Researcher: The target is a DUF2384 domain-containing protein from Gammaproteobacteria: MVHRLTDPFSSLQRLSQSVVQAGEMLGLYRAEVARLLGLQCEDVGALFEGRNLLVEGSDAWDRAEQFIRLYQALHERMEGDGVRMYHWLRAESGEFGSSPFLLMVDEGRLADVLAYLEQG

The starting binder is a nanobody: QVQLQESGGGLVQAGGSLRLSCAASGRTFSIVIMAWFRQTPGKEREFVAAIYIKYGTTLYADSVKGRLTISRGNAKNTVSLQMNVLKPDDTAVYYCAAETLPLLTWTTYWGQGTQVTVSS

Predicted complex (target, then binder):
């Protein structure tokens, strides 16, 4: 059986590379992206290098989609200022009692940070 | 914008070799993937090979594995397609493509194409 590739720029490849770019733009190390997605560091390394793709319907896929929405909401809120975005993520928030960075990377609360940003 | 310039097409006998080249210019810093596609009259454009620019990871269509090799070229923002053991079925217009991700907005750019003709 011959598998036909009609477009190597699939939504799977696009989401996978969008996560890589967003992580880099927010100053996340690969280990932090791994914790964010619930993946091992080896798997994230392969993702960064284009050797693996996120599995559609997986927990990592869902977290990746939330992370991209979070990046977009933060980018809009900070008017595209990468320095402000970087610092906002790492500054302790009175609302959360810790930084948004720690919530999403260490505490599994990515969805809470996203909801806060999308409220406007 | 990104502009793509293909070169290296031509007429070659079956079993022969040909090297295609594609040079990107313009806003090339946002290029994530460069790829080759080909098209024969009356058929849809088909994927041939792709390369992730930063890490050099390659992807190939099954029909060309082992005979065609994509690589980053010697010149900056250039990719090459080395085509060996060419068959009449490889006759097509070969298009270079670049997939860009500026600010998480995916955009694909195409070259004008270069004709490859493999005679029996």
């Amino acid at each position: 059986m011959v598998h036909r590739l009609t477009d190597p720029f699939s939504s799977l490849q696009r989401l996978s590379q969008s996560v890589v770019q967003a992580g880099e733009m927010l100053g996340l190390y690969r280990a932090e992206v791994a914790r964010l997605l619930g993946l091992q560091c080896e798997d994230v390394g392969a993702l960064f290098e284009g050797r693996n793709l996120l599995v559609e319907g997986s927990d990592a896929w869902d977290r990746a989609e939330q992370f991209i929405r979070l990046y977009q909401a933060l980018h809009e809120r900070m008017e595209g200022d990468g320095v402000r975005m970087y610092h906002w993520l790492r500054a302790e928030s009175g609302e959360f009692g810790s930084s948004p960075f720690l919530l999403m990377v260490d505490e599994g609360r990515l969805a809470d940070v996203l909801a806060y940003l999308e409220q406007g | 914008q990104v502009q793509l310039q293909e070169s290296g097409g031509g007429l070659v006998q079956a079993g022969g070799s040909l090297r295609l080249s594609c040079a990107a210019s313009g806003r090339t810093f946002s290029i994530v993937i460069m790829a080759w596609f080909r098209q024969t009259p009356g058929k849809e454009r088909e994927f041939v090979a792709a390369i992730y620019i930063k890490y050099g990871t390659t992807l190939y269509a099954d029909s060309v594995k082992g005979r065609l090799t994509i690589s980053r070229g010697n010149a900056k923002n250039t990719v090459s397609l080395q085509m060996n053991v060419l068959k009449p079925d490889d006759t097509a217009v070969y298009y270079c493509a670049a997939e860009t991700l500026p600010l998480l907005t995916w955009t694909t750019y195409w070259g004008q194409g270069t004709q490859v003709t493999v005679s029996s």

How does it sit on the target?

Modeller: All the structures and outcomes here are computed predictions, untested by experiment. Numbering is sequential along each chain, not an antibody scheme.

The target's Phe9, in a loop, nestles among the binder's Ile33, Ala35, Phe37, Ala97, Glu99 and Thr108. In CDR3, Glu99, Trp106 and Thr108 surround target Arg14, while Leu101 and Leu104 meet the helical surface around target Gln21. In CDR2, Tyr52 lies against target Gln17 and Gly50, Lys54 pairs with target Glu24, and Tyr55 hydrogen-bonds to target Arg30.

Researcher: Does Tyr52 to Arg with Trp106 to Glu strengthen the binder's predicted hold?

Modeller: No, predicted binding gets far weaker, and the mutant has no reliable pose. Trp106 normally rests against target Arg14 and Gln17, hydrogen-bonding to the Arg14 backbone and to Ser18. Trading two aromatic rings for charges probably costs packing, though either replacement could be responsible.

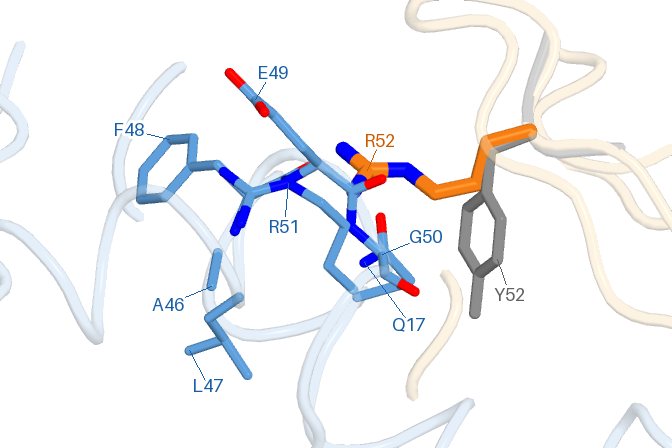
Tyr52 to Arg, overlaid on the earlier pose, with the old side chain gray, the new one orange, and target residues including Gln17 and Gly50 blue. The close-ups each come from a single predicted structure, whose polar contacts are dashed; the text counts only contacts that most of the models share.

Researcher: Briefly, how does Ile33 to Leu with Tyr55 to Arg change binding?

Modeller: It severely erodes predicted binding. Ile33 touches target Phe9, and Tyr55 lies along target Phe48 and Glu49 while bonding to Arg30. A new arginine might repel Arg30, but the mutant cannot be placed with confidence, and the leucine may also matter.

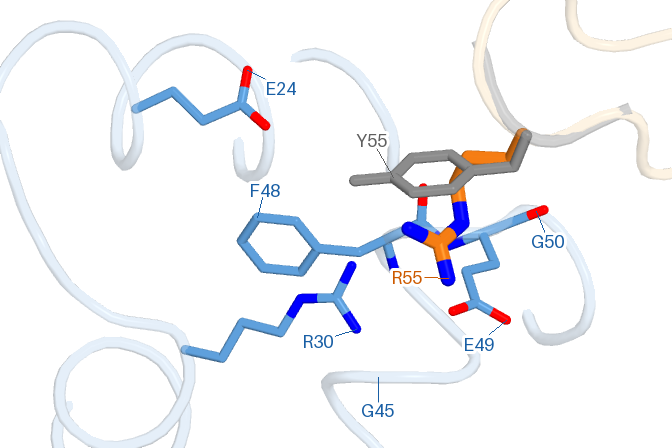
Tyr55 to Arg on the earlier pose, near target Arg30, Phe48 and Glu49.

Researcher: Does Tyr52 to Pro do anything to binding at all?

Modeller: Yes, it is predicted to weaken it greatly, leaving no dependable pose. Proline cannot cover target Gln17 and Gly50 as the tyrosine ring does, and its constrained backbone may distort CDR2.

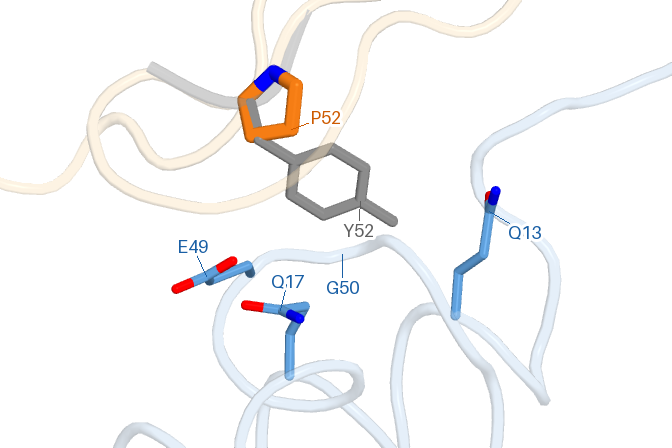
Tyr52 to Pro on the earlier pose, near target Gln13, Gln17 and Gly50.

Researcher: Is the mutant with Tyr52 to Gln and Trp106 to Glu expected to bind more tightly than the running best?

Modeller: No, computed binding is far weaker, and its placement is uncertain. Both rings flanking target Gln17 are gone, and flexible polar side chains probably cannot supply those broad surfaces. The starting design remains the running best.

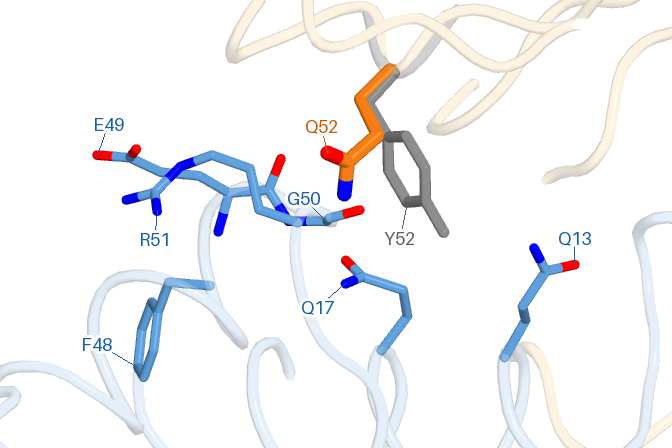
Tyr52 to Gln on the earlier pose, beside target Gln13, Gln17 and Gly50.

Researcher: Does Phe29 to Asp with Glu99 to Asp strengthen the modelled hold?

Modeller: Yes, it strengthens predicted binding, and this mutant becomes the running best. Position 29, in CDR1, has no lasting target contact before or after. Asp99 keeps glutamate's contact with target Phe9 and its salt bridge to Arg14, while binder Phe47 loses touch with target Leu5. The shorter acid may fit better, but the contacts don't explain the gain or separate the two replacements.

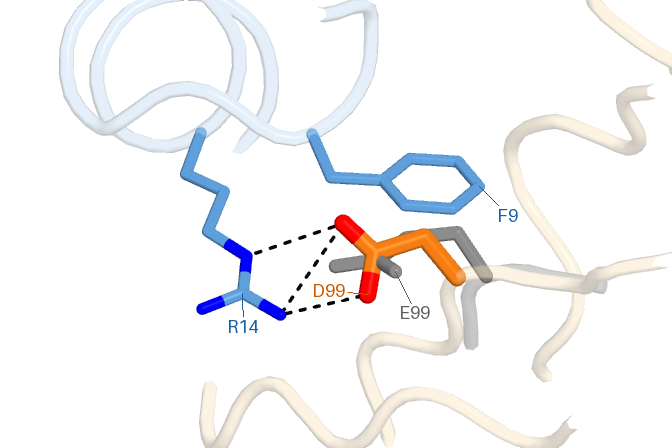
Glu99 to Asp, with target Phe9 and Arg14.

Researcher: What does Tyr52 to Leu with Thr108 to Gly do?

Modeller: It sharply erodes computed binding, and no trustworthy pose emerges. In the running best, Tyr52 also hydrogen-bonds to target Gln13, while Thr108 touches target Phe9 and bonds to Arg14. Leucine lacks the flat ring and glycine has no side chain, so both patches may suffer.

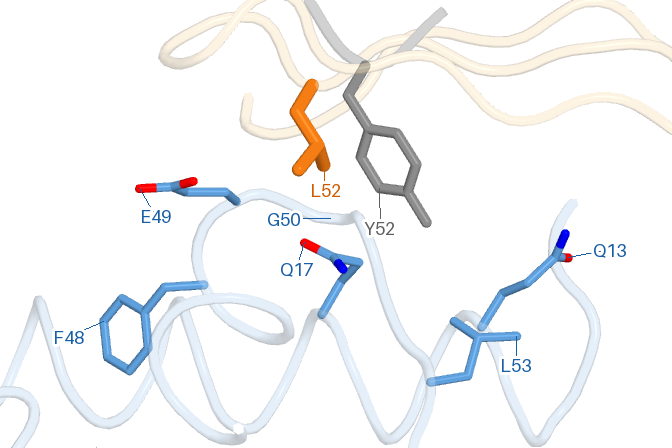
Tyr52 to Leu, with target Gln13, Gln17 and Gly50.

Researcher: Does Tyr52 to Asn with Thr108 to Lys have any effect?

Modeller: Yes, predicted binding becomes much weaker. With no credible pose, I can only infer that asparagine is too small to replace the ring, or that lysine's positive charge is unwelcome beside target Arg14.

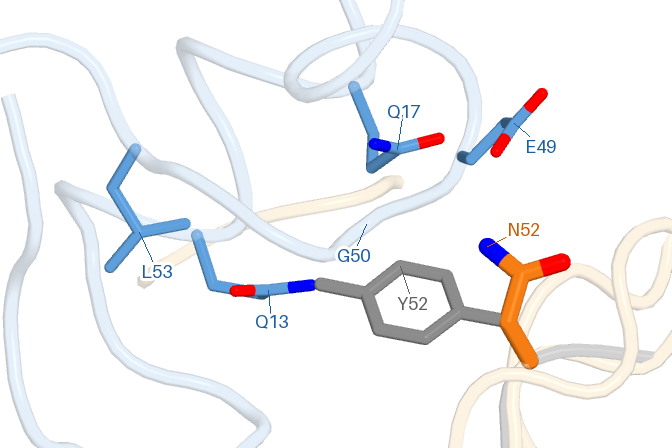
Tyr52 to Asn on the earlier pose, near target Gln13, Gln17 and Gly50.

Researcher: Is the Tyr55 to Gln mutant predicted to bind more tightly than the running best?

Modeller: No, modelled binding is essentially unchanged, so Tyr55 stays. Glutamine gives up the bond to target Arg30 but finds one to the Phe48 backbone and still touches Glu49. Binder Lys54 loses its salt bridge to target Glu24, and packing around target Gln13 thins. The new backbone bond may offset these losses.

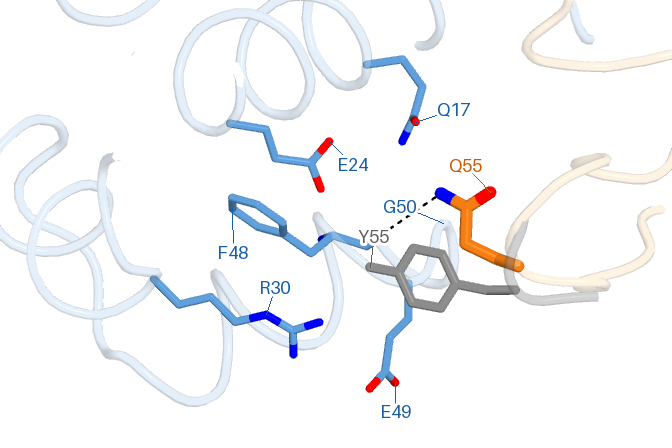
Tyr55 to Gln, with target Arg30, Phe48 and Glu49.

Researcher: Does Asp99 to Tyr strengthen the predicted grip?

Modeller: No, computed binding gets weaker. Tyrosine spreads over target Asp7, Pro8 and Phe9 but forfeits the salt bridge to Arg14. Binder Ile33, Ala35 and Ala50 also lose contact with target Gln13, Phe9 and Pro8, respectively. Extra bulk seems a poor exchange for the charge pair.

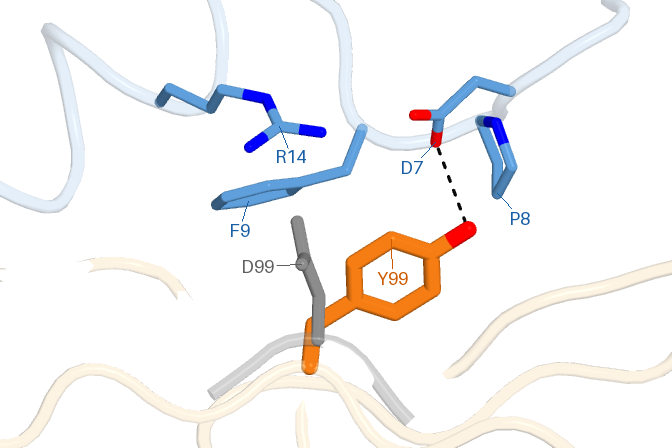
Asp99 to Tyr, with target Asp7, Pro8, Phe9 and Arg14.

Researcher: Explain briefly how Pro102 to Phe changes binding.

Modeller: It boosts predicted binding and is carried into the running best. Proline at this CDR3 position has no persistent target contact, and phenylalanine only grazes target Gln21. Binder Leu101 even loses its backbone bond to that glutamine, and Ile33 its contact with target Gln13. The contacts don't account for the gain; perhaps removing proline lets the loop settle more comfortably.

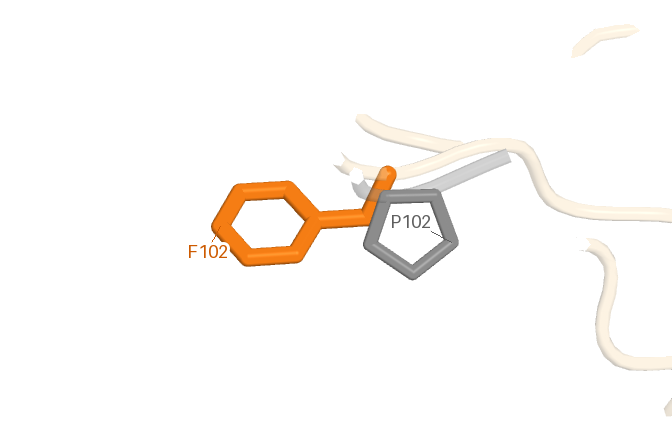
Pro102 to Phe, with no target residue close enough to be drawn.

Researcher: Does Ile33 to Thr with Thr107 to Tyr affect binding at all?

Modeller: Yes, it weakens it drastically in the prediction, with no convincing pose. Ile33 helps enclose target Phe9, whereas Thr107 merely brushes target Arg14. A polar threonine could spoil the greasy pocket, or tyrosine could crowd the arginine.

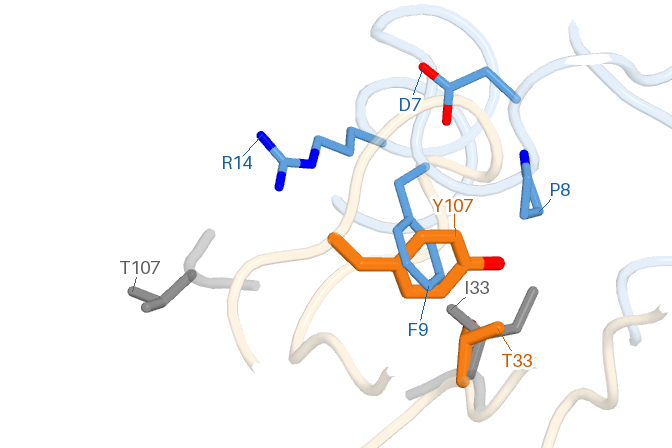
Ile33 to Thr and Thr107 to Tyr on the earlier pose, near target Phe9 and Arg14.

Researcher: Is the Asp99 to Glu mutant expected to bind more tightly than the running best?

Modeller: No, predicted binding is weaker. Both acids touch target Phe9 and pair with Arg14, and binder Leu101 regains its backbone bond to target Gln21, so the contacts offer no explanation. This reversal does isolate position 99, where aspartate is favored, possibly because it makes the same bridge with less flexibility to give up.

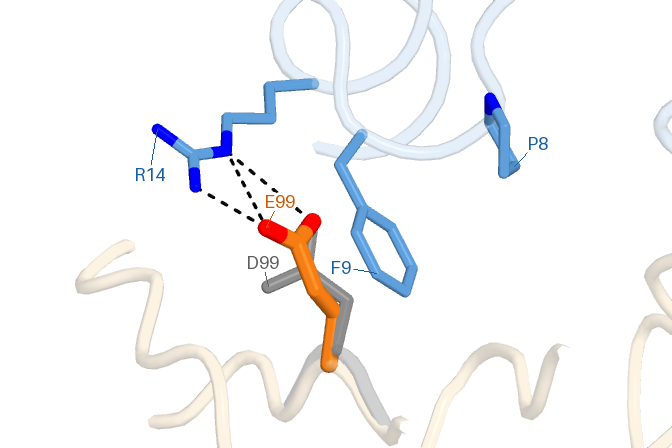
Asp99 to Glu, with target Pro8, Phe9 and Arg14.

Researcher: Does Leu101 to Tyr with Thr108 to Asp strengthen the computed hold?

Modeller: No, predicted binding stays roughly where it was, and neither is kept. Tyr101 meets target Gln21 as leucine does. Asp108 still touches target Phe9 and turns the hydrogen bond with Arg14 into a salt bridge, while binder Trp110 also reaches that phenylalanine. Binder Leu104, however, trades packing against target Ser18, Gln21 and Ala22 for Gln72 and His75. Gains and losses may cancel.

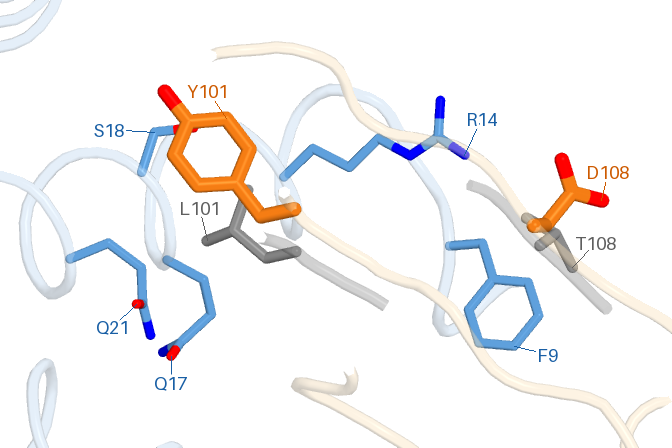
Thr108 to Asp and Leu101 to Tyr, with target Phe9, Arg14 and Gln21.

Researcher: How, in short, does Tyr52 to Phe change binding?

Modeller: It leaves modelled binding about as is, and tyrosine is retained. Phenylalanine loses the hydrogen bond to target Gln13 but lies against Gln13, Gln17 and Gly50. This suggests that the ring matters more than the hydroxyl, which fits the poor showing of every mutant lacking an aromatic residue here, although most of those carry a second replacement.

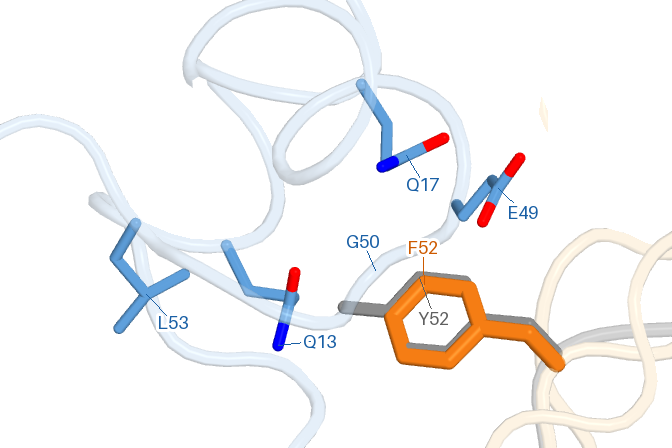
Tyr52 to Phe, with target Gln13, Gln17 and Gly50.

Researcher: Does Phe102 to Leu do anything to binding?

Modeller: Not really, it is predicted to be neutral, so Phe102 stays. Either side chain just skims target Gln21. The earlier gain therefore seems not to need a ring, and may come from losing proline or adding a larger hydrophobic group.

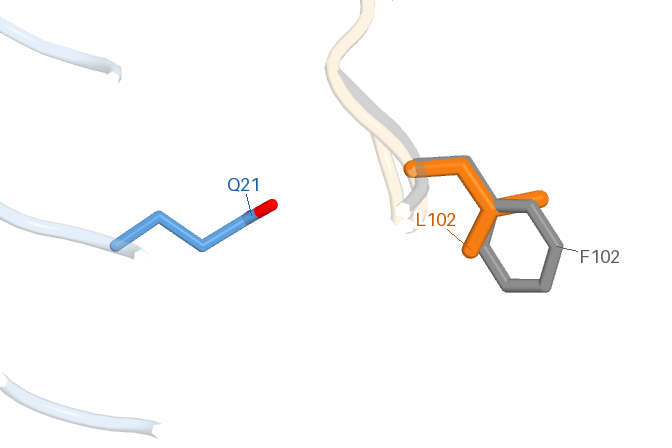
Phe102 to Leu, with target Gln21.

Researcher: Is the Tyr55 to Ile mutant modelled as binding more tightly than the running best?

Modeller: No, predicted binding is far weaker. Isoleucine keeps contact with target Glu49 but loses Arg30 and Phe48, and binder Lys54 parts from target Glu24. Glutamine loses the Arg30 and Glu24 links too without that penalty, so the difference may be that this branched, nonpolar side chain offers no hydrogen bond in return.

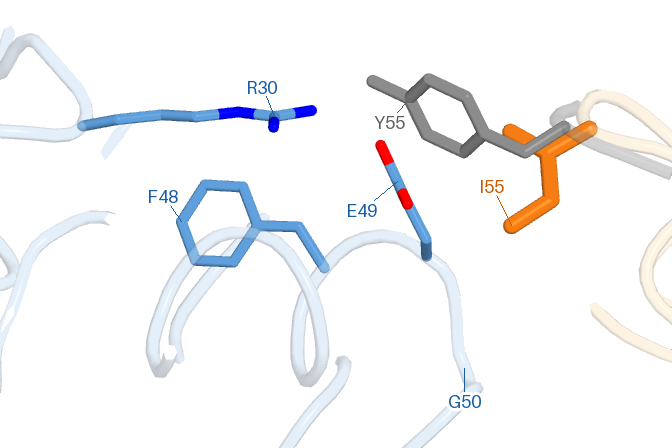
Tyr55 to Ile, with target Arg30, Phe48 and Glu49.

Researcher: Does Leu103 to Phe strengthen the predicted hold?

Modeller: No, computed binding stays about level, and the replacement is not kept. Leu103 lightly touches target Gln21, Met25 and His75. Phe103 settles against that methionine and bonds through its backbone to target Gln21, but these firmer contacts bring no evident benefit.

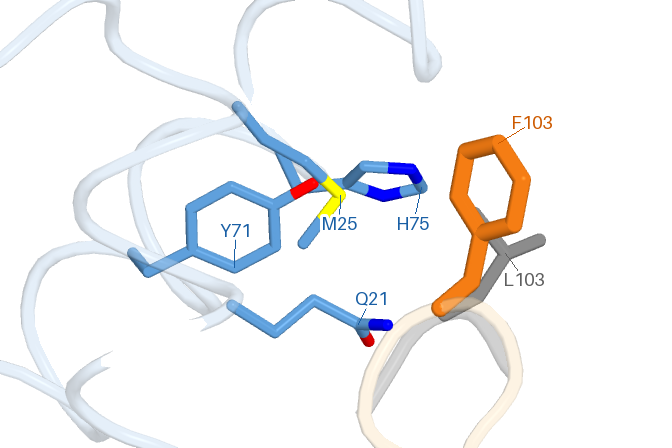
Leu103 to Phe, with target Gln21, Met25, Tyr71 and His75.

Researcher: Sum up how Ala50 to Leu with Tyr55 to Asn changes binding.

Modeller: It heavily erodes predicted binding. Ala50 sits against target Pro8, yet the larger leucine hardly meets it, and binder Leu59 loses target Leu5. Asn55 touches target Glu49 and bonds to its backbone but lets go of Arg30 and Phe48. Leucine may fit poorly against the target's loop, or asparagine may be too short to do what glutamine does.

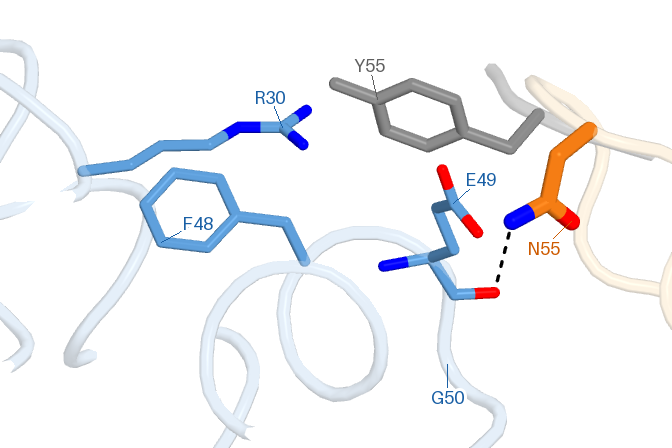
Tyr55 to Asn, with target Arg30, Phe48 and Glu49.

Researcher: With Phe102 now in place, does Asp99 to Tyr do anything to binding?

Modeller: Yes, it again weakens predicted binding. Tyrosine touches target Phe9 but cannot form the salt bridge to Arg14, and the binder shifts. Its Ala35 and Phe37 lose target Phe9, and Tyr52 loses its bond to target Gln13. New contacts from binder Leu101 to target Gln21 and from binder Leu104 to target Met25 apparently fail to compensate.

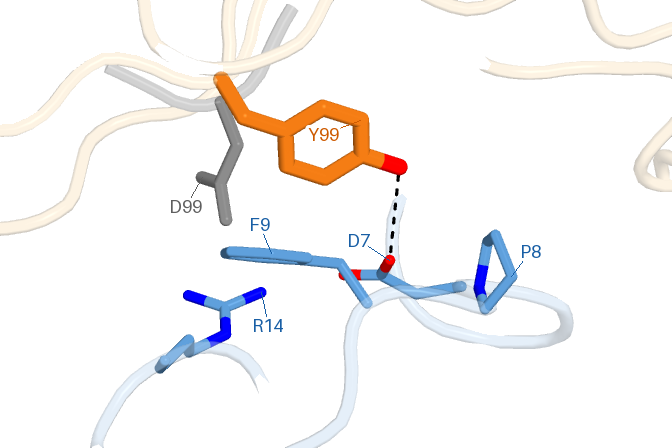
Asp99 to Tyr, beside target Asp7, Pro8, Phe9 and Arg14.

Researcher: Which design is best overall?

Modeller: The one carrying Phe29 to Asp, Glu99 to Asp and Pro102 to Phe: QVQLQESGGGLVQAGGSLRLSCAASGRTDSIVIMAWFRQTPGKEREFVAAIYIKYGTTLYADSVKGRLTISRGNAKNTVSLQMNVLKPDDTAVYYCAADTLFLLTWTTYWGQGTQVTVSS

It is predicted to bind far better than the start, with moderate confidence in the modelled interface.

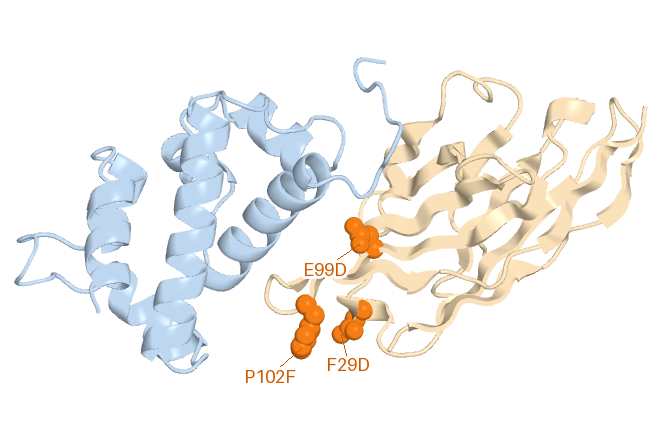
The whole final complex, with the target pale blue, the binder pale orange, and the binder's Asp29, Asp99 and Phe102 side chains as orange spheres.

Researcher: What does this target want from a binder?

Modeller: The predictions favor a largely hydrophobic pocket for target Phe9, lined by binder Ile33, Ala35, Phe37 and Ala97, beside a short acid at 99 that pairs with target Arg14. They favor an aromatic ring at 52, either Tyr or Phe, and at 55 a side chain that reaches target Phe48 and can hydrogen-bond, either Tyr or Gln. At 102, Phe or Leu does better than proline.

The best design also keeps Leu104, Trp106 and Thr108 against the target's helical surface, though no mutant isolates their contributions, or that of binder Asp29. The predictions argue against proline at 52, isoleucine at 55, and tyrosine or the longer glutamate at 99. Paired replacements add a more tentative warning against putting positive charges beside target Arg14 or Arg30.